The target is a DUF2442 domain-containing protein from Cyanobacteriota.

Target sequence: MEKCHDVQQIDFEGAVMILSVDNRRYLLPLSEVSPRLASAGDIERKAYRVSPSGYGIHWPILDEDLSIDGLLKLAEQLSQNRSNEGGFVTIE

Starting minibinder: NDIDYGEVAELLSMLEKPPDPFSQAHVSVYMFLDYVLAGEDESAIIKFHHAARRMKKKPEYKDILELAEKVFPRLMRRYRRRLRQ

A model of the two together, with the target as the first chain:
Amino acid sequence: MEKCHDVQQIDFEGAVMILSVDNRRYLLPLSEVSPRLASAGDIERKAYRVSPSGYGIHWPILDEDLSIDGLLKLAEQLSQNRSNEGGFVTIE
Amino acid sequence: NDIDYGEVAELLSMLEKPPDPFSQAHVSVYMFLDYVLAGEDESAIIKFHHAARRMKKKPEYKDILELAEKVFPRLMRRYRRRLRQ
Repeated sequence: MEKCHDVQQIDFEGAVMILSVDNRRYLLPLSEVSPRLASAGDIERKAYRVSPSGYGIHWPILDEDLSIDGLLKLAEQLSQNRSNEGGFVTIE
Repeated sequence: NDIDYGEVAELLSMLEKPPDPFSQAHVSVYMFLDYVLAGEDESAIIKFHHAARRMKKKPEYKDILELAEKVFPRLMRRYRRRLRQ
């Protein structure tokens, strides 16, 4: 496969994943990313491998696979919700 | 070496809709292909096992398995040998 993404950093602080991809940094709440990651300890969270083209990340201990495209779409959705300040909140 | 890229394209077309990036089954199949094309056969076998667990409930599973056997016969033979151990 051709290179999909340049995955530059994957770290965890508290319940937040710090993801640097294609020269952009994202902070993703683990509760939004994956219940398995959210409930895991640091050892399980750090035991991951990025696939050769940067398509995805797998965690062998947790048996979890996430695509980078999925994480970026999630990050965009979360950013858009904050910008909209409540999204579909009714203005009364 | 023995990879027929026309048959790889056929496998990818069975996922013809844009792959759902939130589907564990689709993600696992694409990661399997990623390892195969990179020549990382051991990682590919492990990832195929994960993909198979996720795909066996889906209607397309049998077709994907048959195609993987056709396209990657040496790799799938190694996979089956490991299942017997």

All structures and binding outcomes here are predicted by computer, not measured in a laboratory.

## Step 1

If the starting binder, our first template, carried P21S/E40W, would its predicted binding get stronger?

Result: No, it is predicted to weaken sharply. The binder's Pro21 makes a backbone hydrogen bond to target Ser67 and rests against Asp69, Gly70 and Lys73, while binder Glu40 pairs with target Arg49. The variant cannot be placed reliably, so neither swap can be singled out.

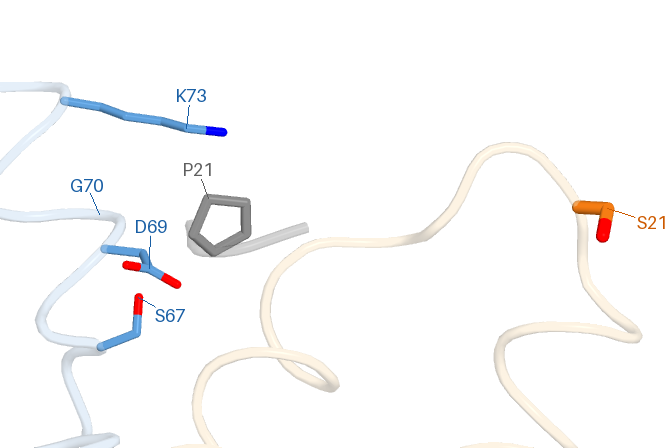
P21S overlaid on the template's pose, with the old side chain gray, the new one orange, and target Ser67, Asp69, Gly70 and Lys73 blue. Dashes in these pictures mark polar contacts in a single prediction; the text goes by what most predictions agree on, which may be fewer bonds.

## Step 2

Does F22Q/V27T/S28Y/D34R leave the target bound more firmly in the model?

Result: No, far less firmly, with no dependable predicted pose. In the template, binder Asp34 hydrogen-bonds to target Ser51 and Ser53. A long, positive arginine probably cannot reproduce those bonds, though the other swaps also alter contacting residues.

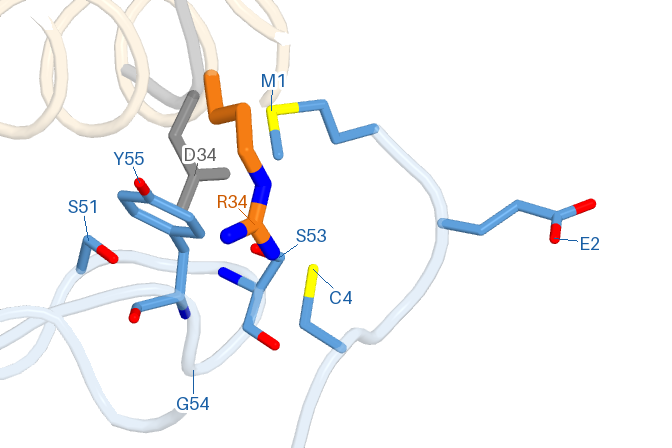
D34R overlaid on the template's pose, near target Met1, Ser51, Ser53 and Tyr55.

## Step 3

How is predicted binding affected by Y35N?

Result: Negatively. Binder Tyr35 lies against target Arg49, Ser51, Pro52 and His58, and hydrogen-bonds to the histidine. Asparagine reaches only Pro52, and binder Glu40 loses its salt bridge too. New contacts to His58 from elsewhere apparently cannot replace the broad ring.

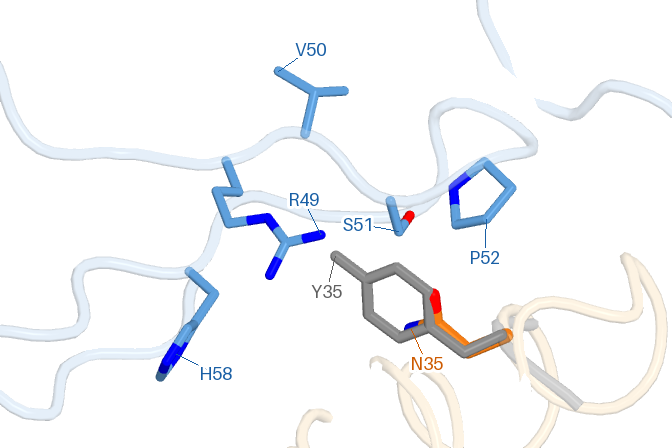
Y35N beside target Arg49, Ser51, Pro52 and His58.

## Step 4

How does M31E/L33E affect the computed favourability of binding?

Result: It is essentially unaffected. Binder Glu31 trades methionine's packing against target Ile57 and His58 for hydrogen bonds to their backbone, but brings negative charge near Asp65. These effects may cancel. Binder position 33 has little contact either way, and the template stays.

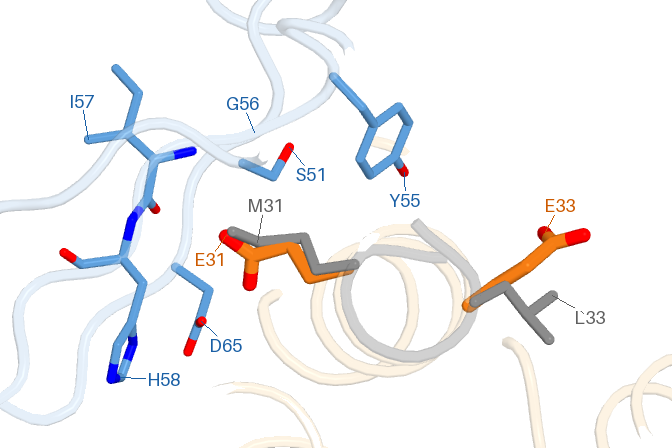
M31E/L33E with target Tyr55, Ile57, His58 and Asp65.

## Step 5

Is predicted binding diminished in the R54V variant?

Result: No, it is about the same. Binder Arg54's salt bridges to target Asp63 and Asp65 disappear, as do binder Tyr35's contacts with target Arg49 and His58. Possibly in compensation, a positive charge near target Arg36 is removed and binder His50 hydrogen-bonds to both aspartates. The swap is not kept.

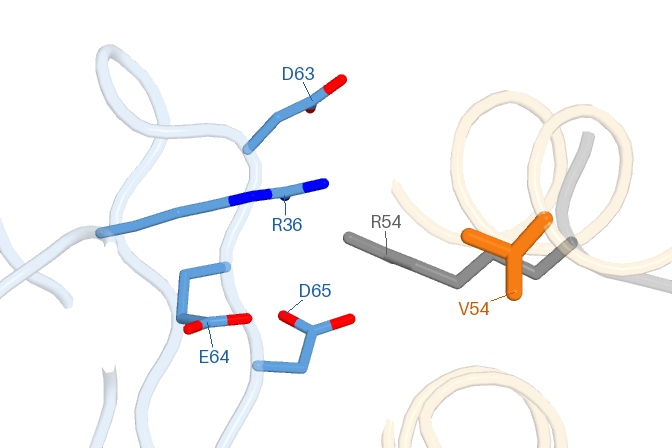
R54V near target Arg36, Asp63 and Asp65.

## Step 6

If the binder carried V27W, would its modelled binding get stronger?

Result: No, it is expected to weaken greatly. Binder Val27 sits against the target strand at Asp65, Leu66 and Ser67. With tryptophan, no convincing complex forms, suggesting too little room for its double ring.

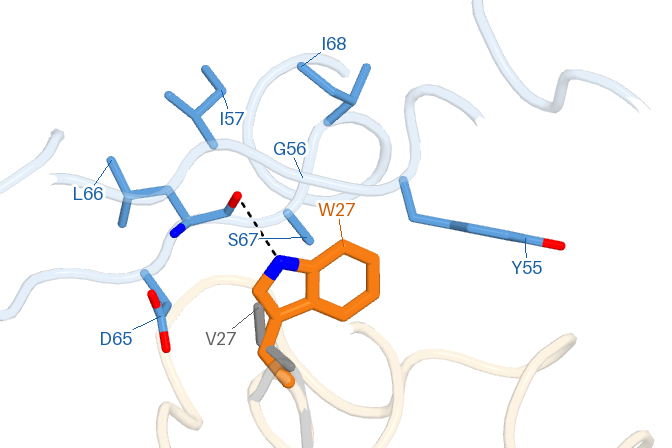
V27W with target Tyr55, Asp65, Leu66 and Ser67.

## Step 7

Is Y35T/R53W expected to hold the target more firmly than the template does?

Result: No, less firmly. Binder Thr35 only grazes target Pro52, and binder Trp53 gives up arginine's salt bridge to target Asp63. Either loss could matter, although the first echoes Y35N.

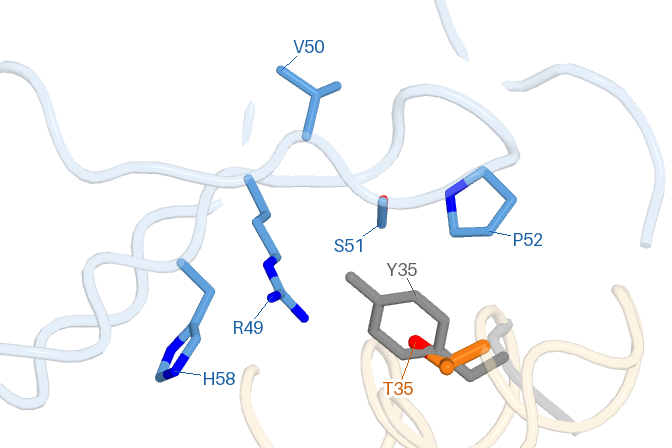
Y35T beside target Arg49, Ser51, Pro52 and His58.

## Step 8

How is modelled binding affected by P21T/S28M/Y35D/R53Y?

Result: Negatively. Binder Asp35 gains a salt bridge to target Arg49 but loses the ring's packing. The binder's Thr21 also sheds packing, Met28 drops a hydrogen bond to target Asp65, and Tyr53 lets go of target Asp63. The new charge pair seems insufficient compensation.

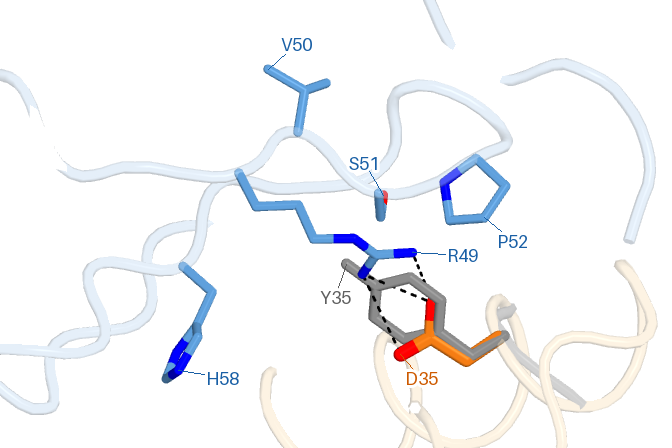
Y35D beside target Arg49, Pro52 and His58.

## Step 9

What does V27E/K47R do to the predicted favourability of binding?

Result: It goes down. Binder Glu27 hydrogen-bonds to target Tyr55 and Ser67 but leaves Leu66, and binder Pro21 loses several contacts. Binder Arg47 preserves lysine's salt bridge to target Asp65. Placing Glu27's charge beside that aspartate is a plausible cost, though neither swap is tested alone.

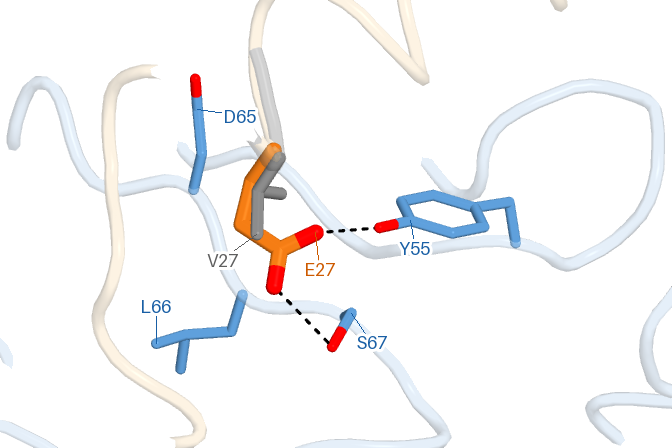
V27E with target Tyr55, Asp65, Leu66 and Ser67.

## Step 10

Is computed binding diminished in the M31L/K47L/K58R/V71I variant?

Result: No, it is predicted to be greatly enhanced, and this becomes the template. Binder Leu31 still meets target Tyr55, Gly56 and Asp65, but no longer Ile57 or His58. Binder Leu47 keeps lysine's packing against His58 without the Asp65 salt bridge. Compact nonpolar side chains may suit these strands because they shed water easily. Binder Arg58 and Ile71 make no lasting target contact, but the gain belongs to the four swaps together.

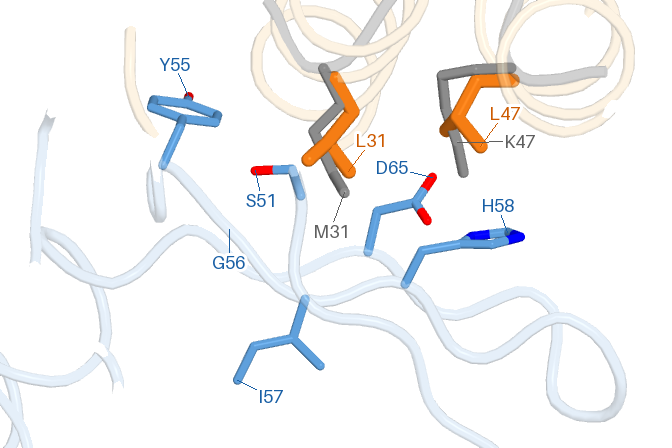
M31L/K47L against target Tyr55, Gly56, His58 and Asp65.

## Step 11

If this template carried F22N/Y30I, would its predicted binding get stronger?

Result: Yes, it is predicted to strengthen, and both swaps carry forward. Binder Ile30 touches target Met1 and Tyr55, as tyrosine does. Binder Asn22 merely brushes target Lys73, whereas phenylalanine covers Asp69, Gly70 and Lys73. Binder His50 gains a hydrogen bond to target Asp65, but the contacts do not clearly explain the improvement.

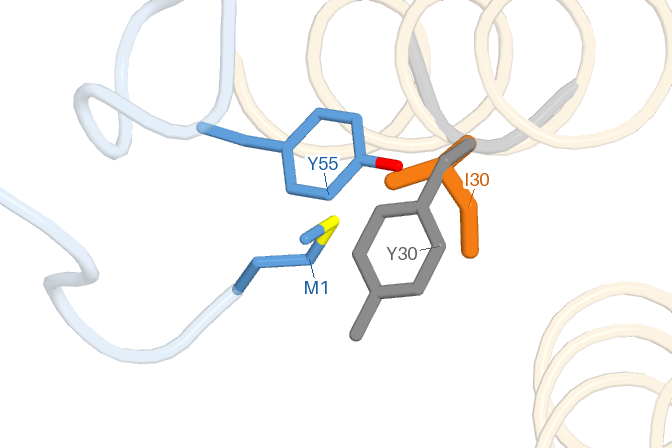
Y30I beside target Met1 and Tyr55.

## Step 12

Does H26I/D34W/A38L/I46W leave the target bound more firmly in the model?

Result: No, much less firmly, and the predicted pose is uncertain. Binder Trp34 cannot mimic aspartate's bonds to target Ser51 and Ser53, and binder Leu38 adds bulk where alanine meets target Pro52. Both could disturb this loop, although the swaps at the binder's peripheral positions 26 and 46 may contribute.

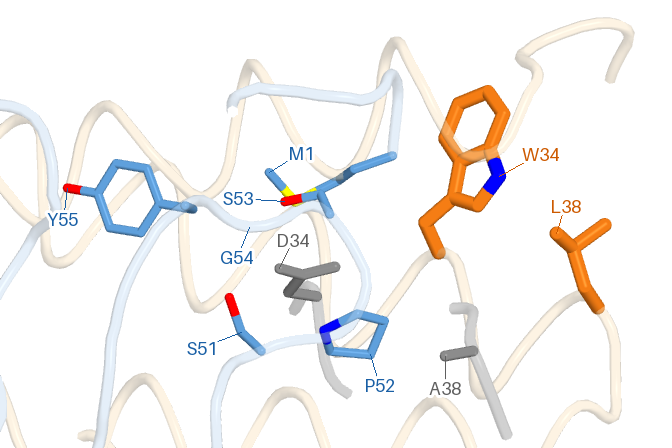
D34W/A38L overlaid on the template's pose, near target Met1, Ser51, Pro52 and Ser53.

## Step 13

How is predicted binding affected by H50I?

Result: Positively, so the swap joins the template. Binder His50 hydrogen-bonds to target Asp63 and Asp65, whereas isoleucine only skims them and His58. Some contacts elsewhere vanish too, leaving the gain unexplained. Perhaps histidine's bonds do not repay the cost of displacing water, or isoleucine steadies the binder's helix.

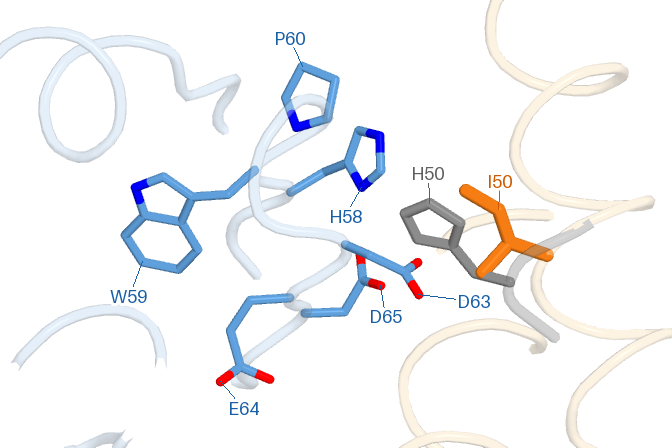
H50I near target His58, Asp63 and Asp65.

## Step 14

How does E16G/I30H/L31M/E40D affect the computed favourability of binding?

Result: It goes down. Binder Met31 spreads onto target Ser51, Ile57 and His58 but leaves Asp65. Binder His30 keeps target Met1 and Tyr55 as neighbours, though it is more polar than isoleucine. The binder's Gly16 and Asp40 make no lasting contact, but glycine may loosen the first helix. Any of these could contribute.

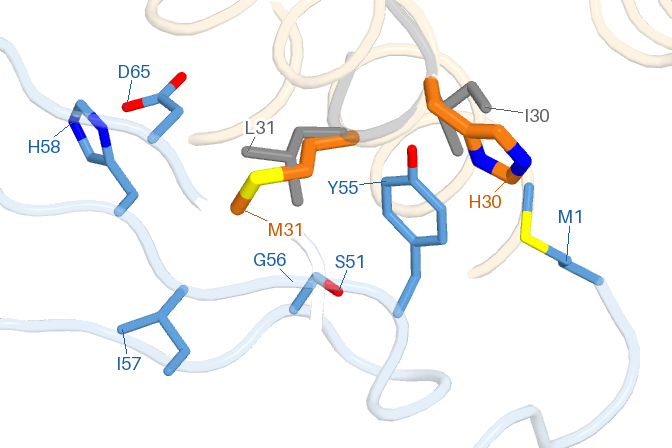
I30H/L31M with target Met1, Tyr55, His58 and Asp65.

## Step 15

Is predicted binding diminished in the V27L variant?

Result: Yes, it is diminished. Binder Leu27 keeps valine's contacts with target Asp65 and Leu66 and adds Tyr55 and Ser67. Touching more need not mean fitting better: together with V27W, this suggests a space sized for valine.

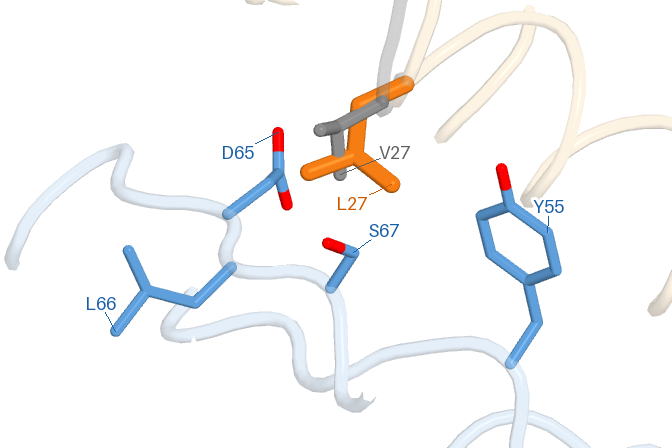
V27L against target Tyr55, Asp65, Leu66 and Ser67.

## Step 16

If the binder carried I30V/L31M/L37W/I50H, would its modelled binding get stronger?

Result: No, it is expected to weaken. Binder Val30 loses target Met1, which binder Trp37 touches just as leucine does. Binder Met31 again spreads across the target strand, and binder His50 regains a hydrogen bond to target Asp63. Undoing H50I probably accounts for some of the decline.

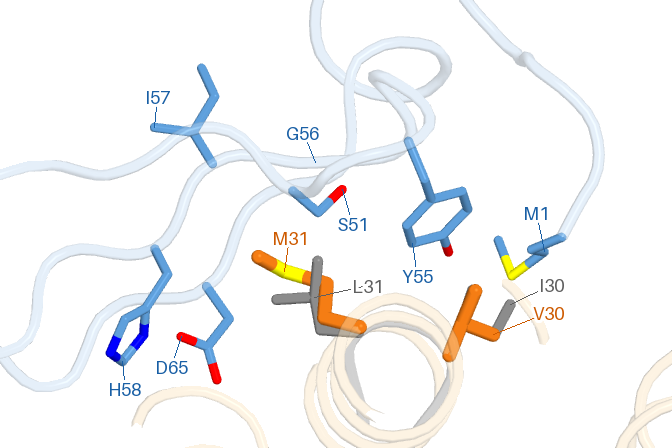
I30V/L31M with target Met1, Tyr55, Ile57 and His58.

## Step 17

Is V27Y/D34V/S43I/R54Y expected to hold the target more firmly than the template does?

Result: No, far less firmly, and no reliable pose is predicted. The swaps remove the binder's Asp34, Ser43 and Arg54, polar partners of the target's loop serines, Arg49 and strand aspartates, respectively. They also put a large ring at the apparently cramped binder position 27, so several causes are plausible.

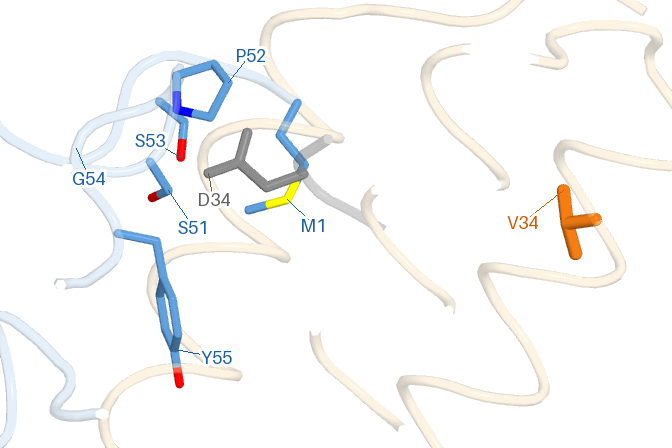
D34V overlaid on the template's pose, near target Met1, Ser51, Pro52 and Ser53.

## Step 18

How is modelled binding affected by Y35G/E40Q/L47I/R54P?

Result: Very negatively, with no trustworthy pose. Binder Gly35 has no ring to lay against target Ser51 and Pro52, and binder Pro54 has no charge for target Asp63 and Asp65. Since R54V is tolerated in an earlier template, helix disruption by glycine and proline may matter more than the lost salt bridges. The other swaps' effects cannot be separated.

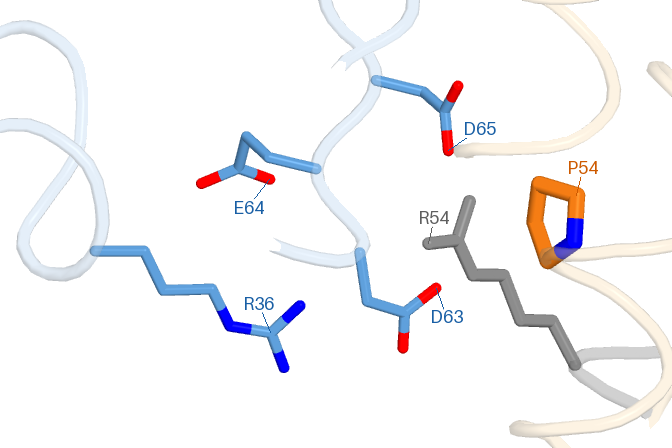
R54P overlaid on the template's pose, near target Arg36, Asp63 and Asp65.

## Step 19

What does Q24S do to the predicted favourability of binding?

Result: It stays about level, and the template is unchanged. Binder Gln24 hydrogen-bonds to target Glu64 and the backbone of Asp65. The shorter serine reaches neither, suggesting that these bonds add little overall.

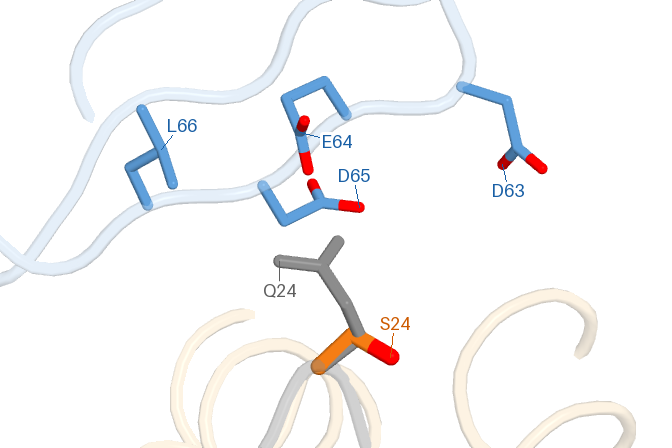
Q24S near target Glu64 and Asp65.

## What the target wants

The best design carries F22N/Y30I/M31L/K47L/H50I/K58R/V71I and is predicted to bind far better than the starting one.

Final sequence: NDIDYGEVAELLSMLEKPPDPNSQAHVSVILFLDYVLAGEDESAIILFHIAARRMKKRPEYKDILELAEKIFPRLMRRYRRRLRQ

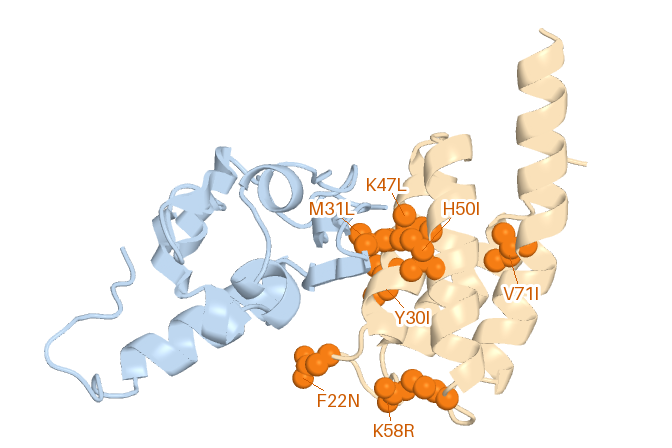
The final complex, with the target pale blue, the binder pale orange, and side chains that differ from the start as orange spheres.

The predictions favour compact nonpolar side chains over the target's strands and neighbouring loops. The binder's Val27 meets target Asp65 and Leu66, its Ile30 meets Met1 and Tyr55, its Leu31 meets Tyr55, Gly56 and Asp65, and its Leu47 meets His58, with its Ile50 nearby. Single swaps support Val27 and Ile50, while the others are supported only in combination.

At the target loop from Ser51 to Ser53, the predictions favour keeping the ring of binder Tyr35 and probably the short, hydrogen-bonding Asp34. Every variant lacking that aspartate fares far worse, although each carries other swaps. The polar contacts of binder Gln24 and Arg54 appear individually dispensable.

The predictions argue against a larger side chain at binder position 27 and a small one at 35. More tentatively, they discourage charge at 27, replacing Asp34, and putting glycine or proline into the binder's helices.